An arginine on one of the target's helices gives this site its character: it offers a binder both a positive charge to pair with and a long hydrocarbon stem to lean against. The target is Mini-ribonuclease 3 from an unclassified Erysipelothrix, possibly just one domain of it, and our binder is a 63-residue miniprotein that meets it with two helices. Every structure and outcome we discuss is a model's prediction, with nothing measured at the bench.

Here is the target: MSEYNGSVLAYIGDAVLSLQVREHLVRKNISNPKSLLRASIEYVSAKSQANFISYLLENDVLDESEINIYKRGRNYKSSSIAKNADVVSYRMATGLEALWGYLYLENKSERLDVLWKSYIEFVE

And here is the starting binder: NKAEIARLKKELLRVAGEYQDEEQKHAKWKEENGGEPLPGFDRRLDRLEREAYKLQRQIAALQ

Computed backbone of the complex, before any changes:
């Protein structure tokens, strides 16, 4: 069982998700730099990630352990930050990345792939 | 729909402020209570997340 805190899980999850995005875009043969940037933002922005995790939660896609990992990332290290309308999106995105990191480090590659394909459908 | 979008964005800012207030209360509570989580923190954050998501969908639908 992983004892990593939510920040560490999100650190790894950010890289895992970024790799999935880059591989996907390369497979789609997107070569125009502006189009590549626009397409990547639809996956890596805090807003997009927050919308996706909201969808997963609303539709009961995640099991209890996955929800707990998401909350570990969302709730980790409450800190002083300036007032920001986007704070909810940033925290939710960190939770999603923590979930990705957890699934990756625990070798749950089939589940991770299922959720990644769901994200592709959600964005596209 | 410019006036309605502006109203919804103002409401989203209010929700974000409440979210940050809860985070500050949670941090202070943990400091004062040996690391124990603030009672009800997860439930209140869950509600604020749902409110923010609803507002974001409404704004997107008007754009």
């Amino acid at each position: 069982m992983s004892e990593y805190n939510g920040s560490v899980l999100a650190y790894i999850g950010d890289a895992v998700l970024s790799l999935q995005v880059r591989e996907h875009l390369v497979r789609k043969n997107i070569s125009n730099p502006k189009s590549l940037l626009r397409a990547s933002i639809e996956y890596v922005s805090a807003k997009s990630q927050a919308n996706f995790i909201s969808y997963l939660l609303e539709n009961d896609v995640l099991d209890e352990s996955e929800i707990n990992i998401y909350k570990r990332g969302r709730n980790y290290k409450s800190s002083s930050i300036a007032k920001n309308a986007d704070v909810v999106s940033y925290r939710m995105a960190t939770g999603l990345e923590a979930l990705w990191g957890y699934l990756y480090l625990e070798n749950k590659s089939e589940r991770l792939d299922v959720l990644w394909k769901s994200y592709i459908e959600f964005v596209e | 729909n410019k006036a309605e979008i502006a109203r919804l964005k103002k409401e989203l800012l209010r929700v974000a402020g409440e979210y940050q207030d809860e985070e500050q209360k949670h941090a202070k509570w943990k400091e004062e209570n040996g690391g124990e989580p603030l009672p009800g923190f997860d439930r209140r954050l869950d509600r604020l997340e749902r409110e923010a998501y609803k507002l974001q969908r409404q704004i997107a639908a008007l754009q």

That arginine is the target's R74, and at the outset D42, L45, D46 and E49 of the binder's second helix gather around it. The binder's first helix lies across the target's A85, V87, V88 and another arginine, R91. Each trial makes a replacement in the leading design up to that point, which we call the reference.

## Trial 1: L45I

We begin with L45I, and the design ranks about level with the reference. Leucine 45, in the binder's second helix, rests against the target's R74, and isoleucine does the same. The two are equally sized and nonpolar, so the position of the branch seems to matter little. We keep leucine.

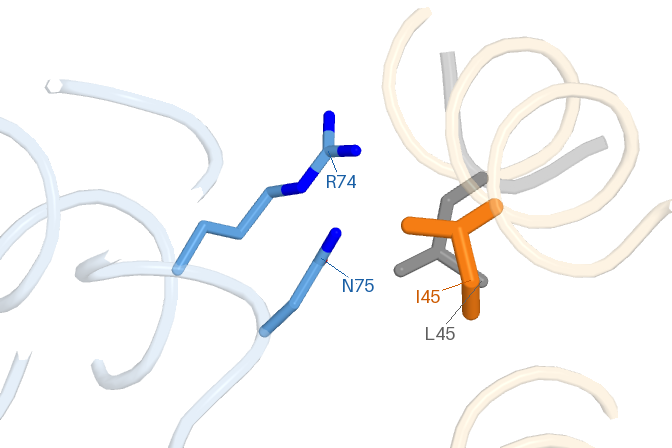
L45I beside the target's R74 and N75, with the old side chain in gray, the new one in orange and target residues in blue. Dashes in these pictures mark polar contacts in a single prediction; only those that persist from model to model count as bonds in the text.

## Trial 2: E23I

With E23I, the modelled interface improves. In the binder's first helix, glutamate lay against the target's R91 and formed a salt bridge with it. Isoleucine gives up the bridge but keeps the close contact, while the binder's E31 gains a salt bridge to the target's K77. A nonpolar neighbor may suit the arginine's stem here, though the new bridge could also contribute. This becomes the reference.

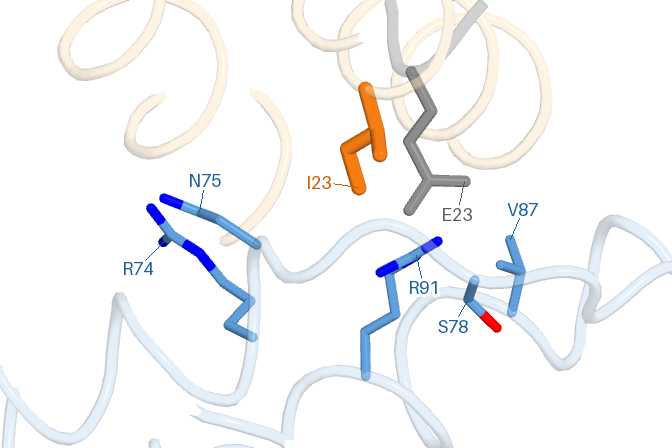
E23I with the target's R74, N75, S78, V87 and R91.

## Trial 3: L45W

L45W ranks far lower. Where leucine sat against the target's R74, we now have no contacts to read, because the binder cannot be placed reliably. Since isoleucine was tolerated, the likely trouble is tryptophan's bulk. Leucine stays.

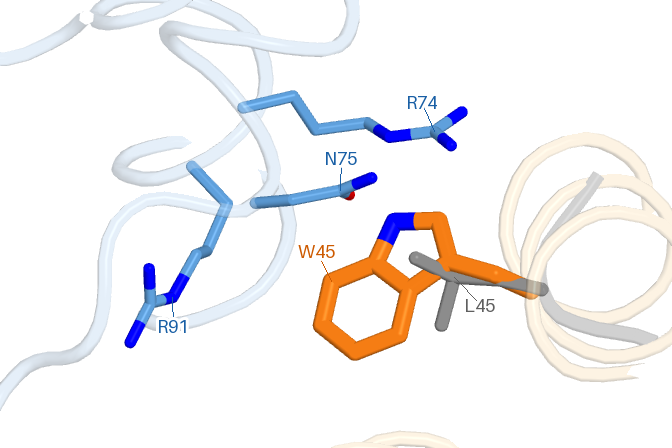
L45W near the target's R74, N75 and R91.

## Trial 4: D46M

Predicted binding is weaker with D46M. From the second helix, aspartate bridged to the target's K71 and R74; uncharged methionine finds no lasting partner. The binder's E49 also loses its packing with the target's Y70, and R57 its bridge to the target's E58. New first-helix contacts from L12 and Q20 evidently do not compensate, and we retain aspartate.

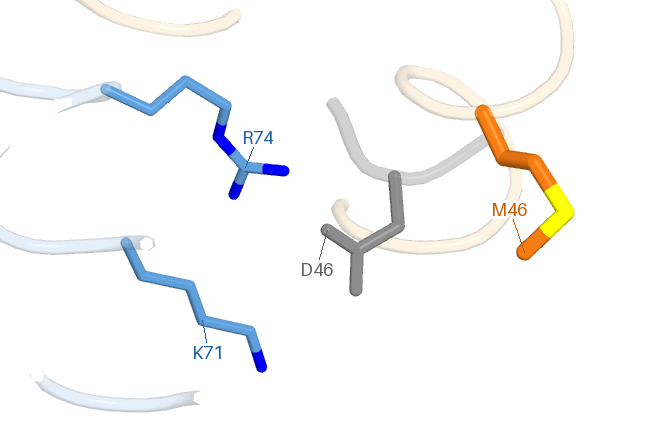
D46M facing the target's K71 and R74.

## Trial 5: Y19R

Under Y19R, the modelled interface deteriorates sharply. The first-helix tyrosine lay against the target's V88 and R91, and without it the binder has no trustworthy placement. A flat ring can cover both a valine and an arginine's stem. Arginine lacks that ring and may also be repelled by R91. We discard it.

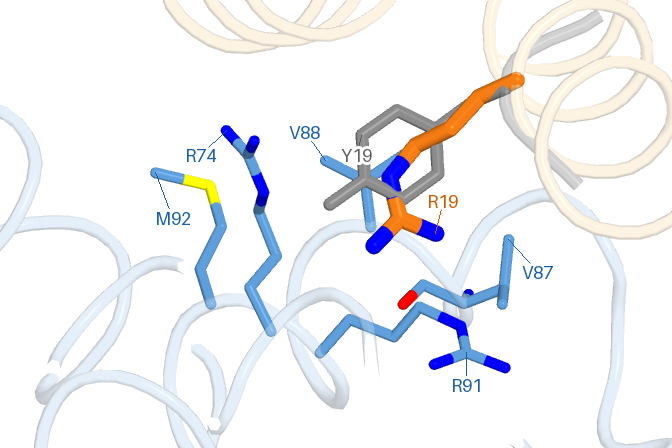
Y19R, laid onto the earlier design's pose, with the target's R74, V87, V88, R91 and M92.

## Trial 6: L45R

Next is L45R, and predicted affinity decreases steeply. Leucine's contact with the target's R74 gives way to a complex too uncertain to interpret. Arginine is long and puts positive charge beside positive charge. Taken with isoleucine and tryptophan, this suggests a place for a modest nonpolar side chain, so leucine remains.

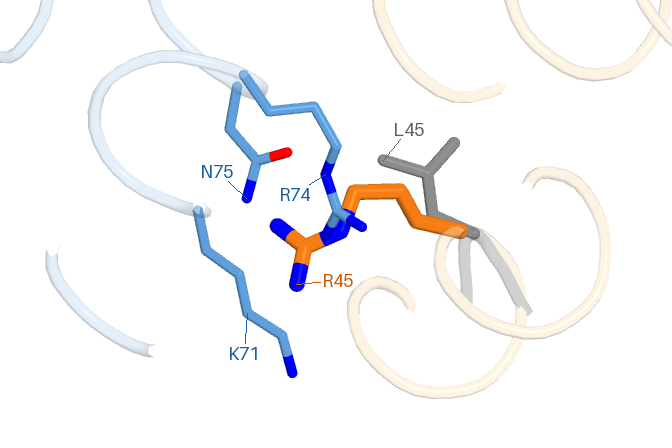
L45R, superimposed on the earlier design's pose, with the target's K71, R74 and N75.

## Trial 7: F41T

F41T ranks lower than the reference. This second-helix phenylalanine leaned on the target's N75, whereas threonine, probably too short, makes no consistent contact. The binder's I23, E31 and E49 also lose contacts, with the target's R91, K77 and Y70 respectively. The ring may therefore help seat both helices, and we keep it.

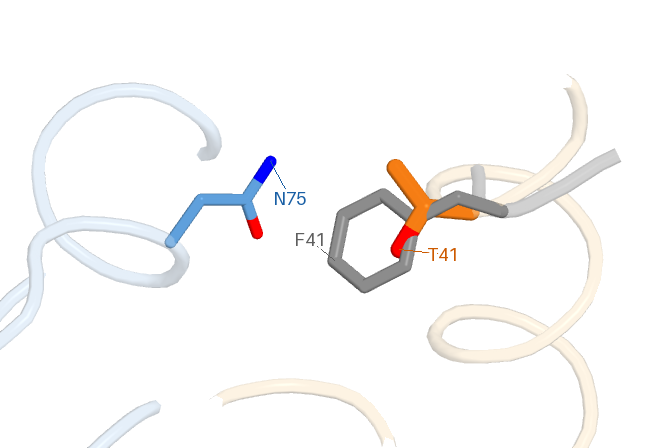
F41T opposite the target's N75.

## Trial 8: D46T

The modelled interface deteriorates with D46T. Like methionine, threonine forfeits the bridges to the target's K71 and R74 and holds nothing in their place. The binder's D42 picks up K71 and its Q20 hydrogen-bonds to R91, but its R57 again loses E58. With both a nonpolar and a polar substitute falling short, negative charge looks like the important feature. Aspartate stays.

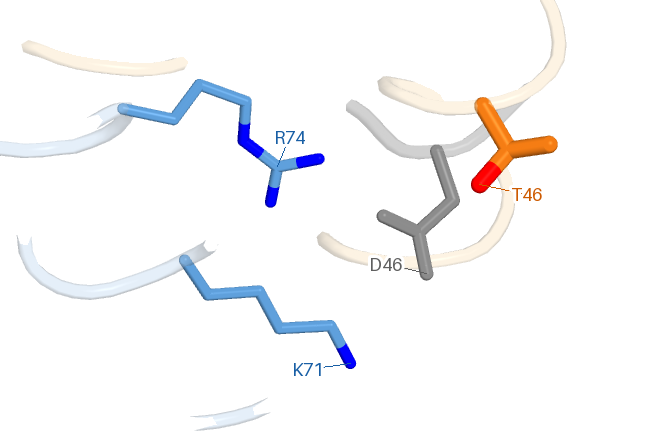
D46T alongside the target's K71 and R74.

## Trial 9: Y19E

For Y19E, predicted binding is much weaker. Tyrosine's contacts with the target's V88 and R91 give way, once more, to an unreliable placement. You might expect an acid to suit R91, but charges of both signs have now fared badly here. That points to the ring's broad packing surface, and tyrosine is retained.

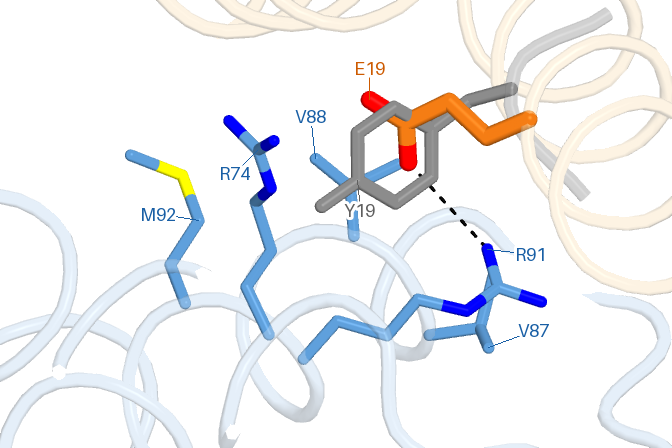
Y19E among the target's R74, V87, V88, R91 and M92.

## Trial 10: D42R

D42R brings a large decrease in predicted affinity. In the current reference, this second-helix aspartate only grazes the target's R74 and N75, yet with arginine no dependable complex emerges. The old contacts hardly explain so large an effect; plausibly, a bulky positive group is unwelcome near the target's K71 and R74. We keep aspartate.

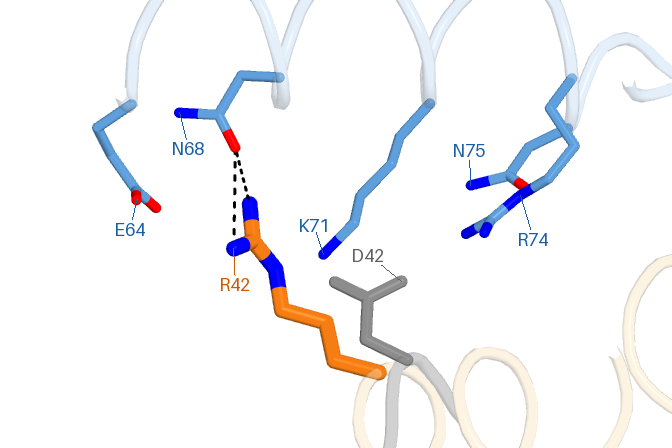
D42R with the target's E64, N68, K71, R74 and N75.

## Trial 11: R57Y

R57Y leaves the ranking essentially unchanged. Late in the second helix, arginine bridged to the target's E58, while tyrosine has no stable contact. Meanwhile the binder's L12, Q20 and D21 gain contacts with the target's A85, R91 and K83 respectively. Either the bridge contributes little or those gains offset it. The reference stands.

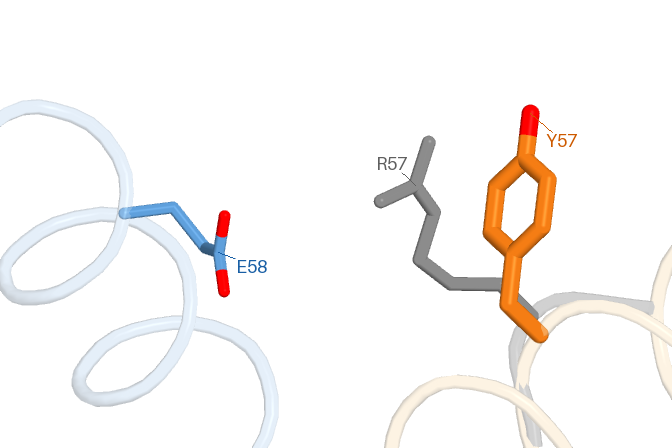
R57Y next to the target's E58.

## Trial 12: Q20E

Predicted affinity increases greatly with Q20E. This first-helix glutamine lay against the target's V87. Glutamate, nearly identical in shape, preserves that contact and adds a salt bridge to the target's R91, and the binder's L12 settles against A85. The likely benefit is that R91, unpaired with position 23 since E23I, has an acidic partner again. We carry E23I/Q20E forward.

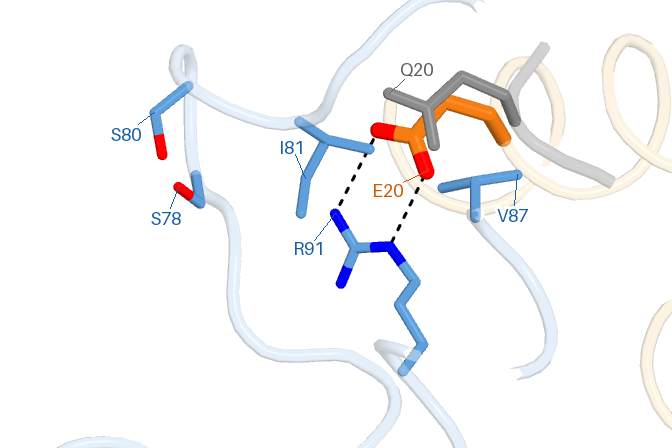
Q20E with the target's S78, S80, I81, V87 and R91.

## Trial 13: E49Q

With E49Q, the design ranks lower. From the second helix, glutamate bridged to the target's R74, hydrogen-bonded to Y70 and lay against Y70 and M92. Glutamine keeps only M92. The binder's D46 also loses the target's K71, and L13 loses A85. Because the shape barely changes, the missing charge is the probable cause. Glutamate remains.

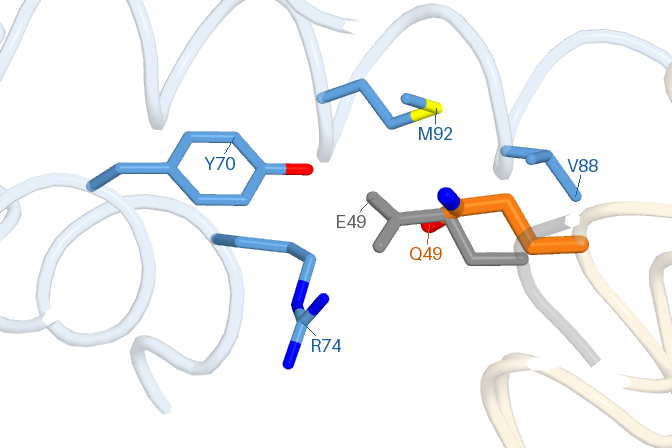
E49Q with the target's Y70, R74, V88 and M92.

## Trial 14: E20D

E20D makes predicted binding weaker. Aspartate touches the target's V87 and bridges to R91 just as glutamate does, so the contacts alone do not explain the drop. Its shorter reach may strain the geometry, and it is generally less comfortable in a helix. Considering glutamine too, position 20 seems to need both charge and length. We stay with glutamate.

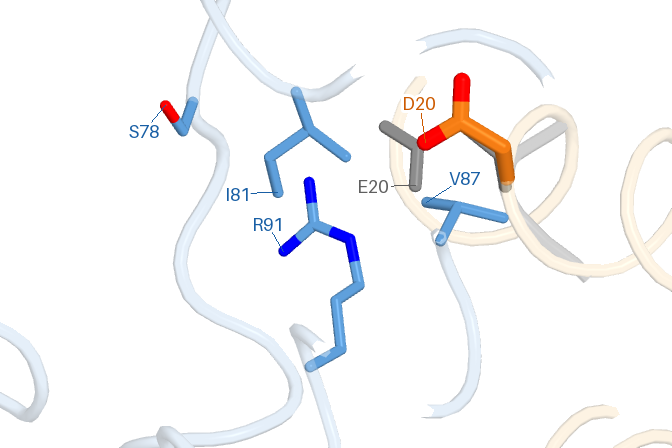
E20D near the target's S78, I81, V87 and R91.

## Trial 15: Q56H

After Q56H, predicted affinity is about the same. The second-helix glutamine hydrogen-bonded to the target's S89; histidine bonds to the backbone of A85 instead, while the binder's L13 and A16 lose touch with that alanine. One polar contact apparently stands in for another, and glutamine is kept.

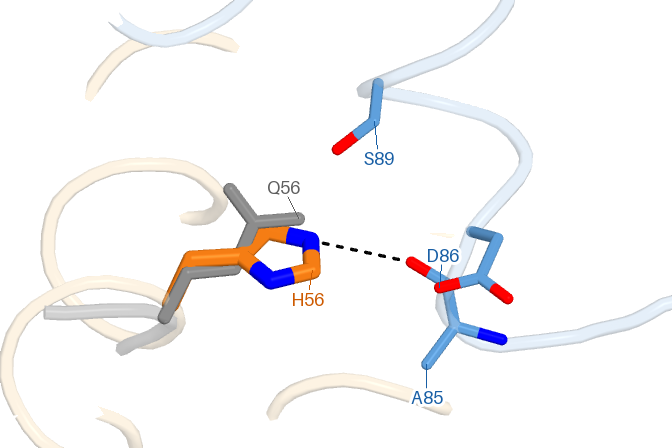
Q56H with the target's A85, D86 and S89.

## Trial 16: Y53M

Y53M ranks higher. In the second helix, tyrosine rested against the target's N51 and S54. Methionine holds on to these and also reaches A50 and M92. A flexible nonpolar chain probably follows this surface more closely than a rigid ring can. The replacement joins the reference.

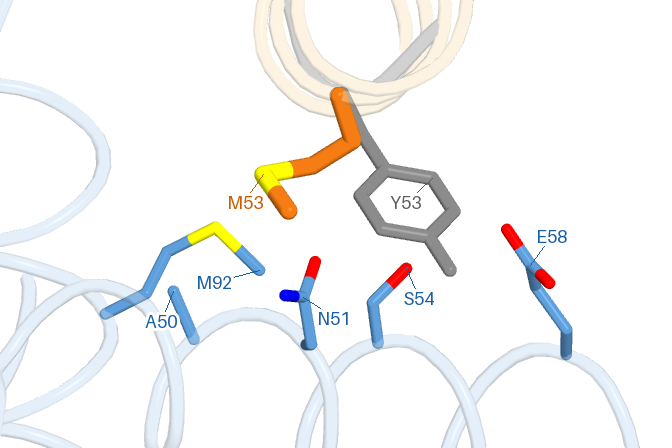
Y53M with the target's A50, N51, S54, E58 and M92.

## Trial 17: L13S

L13S makes no appreciable difference to predicted binding. The first-helix leucine lay against N84 in a target loop, and the smaller serine merely brushes A85. This contact seems to contribute little, and the reference keeps its leucine.

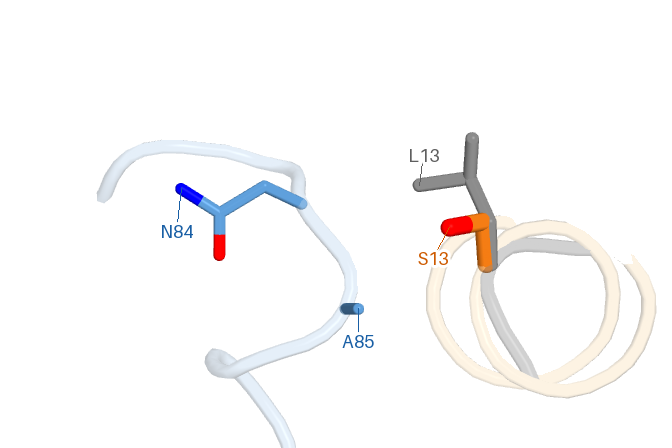
L13S beside the target's N84 and A85.

## What this target wants

The best design overall carries Q20E/E23I/Y53M. It ranks far higher than the start, and its interface is modelled with confidence.

Here is its sequence: NKAEIARLKKELLRVAGEYEDEIQKHAKWKEENGGEPLPGFDRRLDRLEREAMKLQRQIAALQ

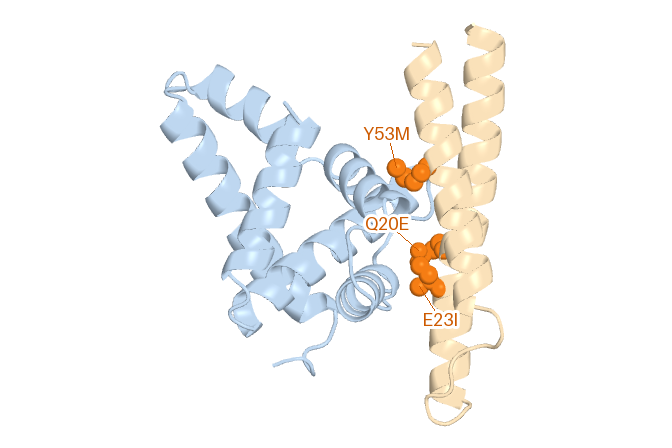
The whole final complex, with the target in pale blue, the binder in pale orange and side chains that differ from the start as orange spheres.

The predictions favor well-placed acids against the target's positive charges. On the binder, that means aspartate at 46 for the target's K71 and R74, glutamate at 49 for R74 and Y70, and glutamate at 20 for R91. Placement matters, since at 23, also beside R91, isoleucine ranks above glutamate.

Around those acids, they favor close packing: tyrosine at 19 over the target's V88 and R91, phenylalanine at 41 against N75, leucine or isoleucine at 45 along R74, and methionine at 53 reaching A50 and M92. Binder positions 13, 56 and 57 look more forgiving, though each was tested with only one alternative.

What the predictions disfavor is arginine at 19, 42 or 45, close to the target's own arginines, along with tryptophan at 45, giving up the rings at 19 and 41, neutralizing 46 or 49, and shortening the acid at 20.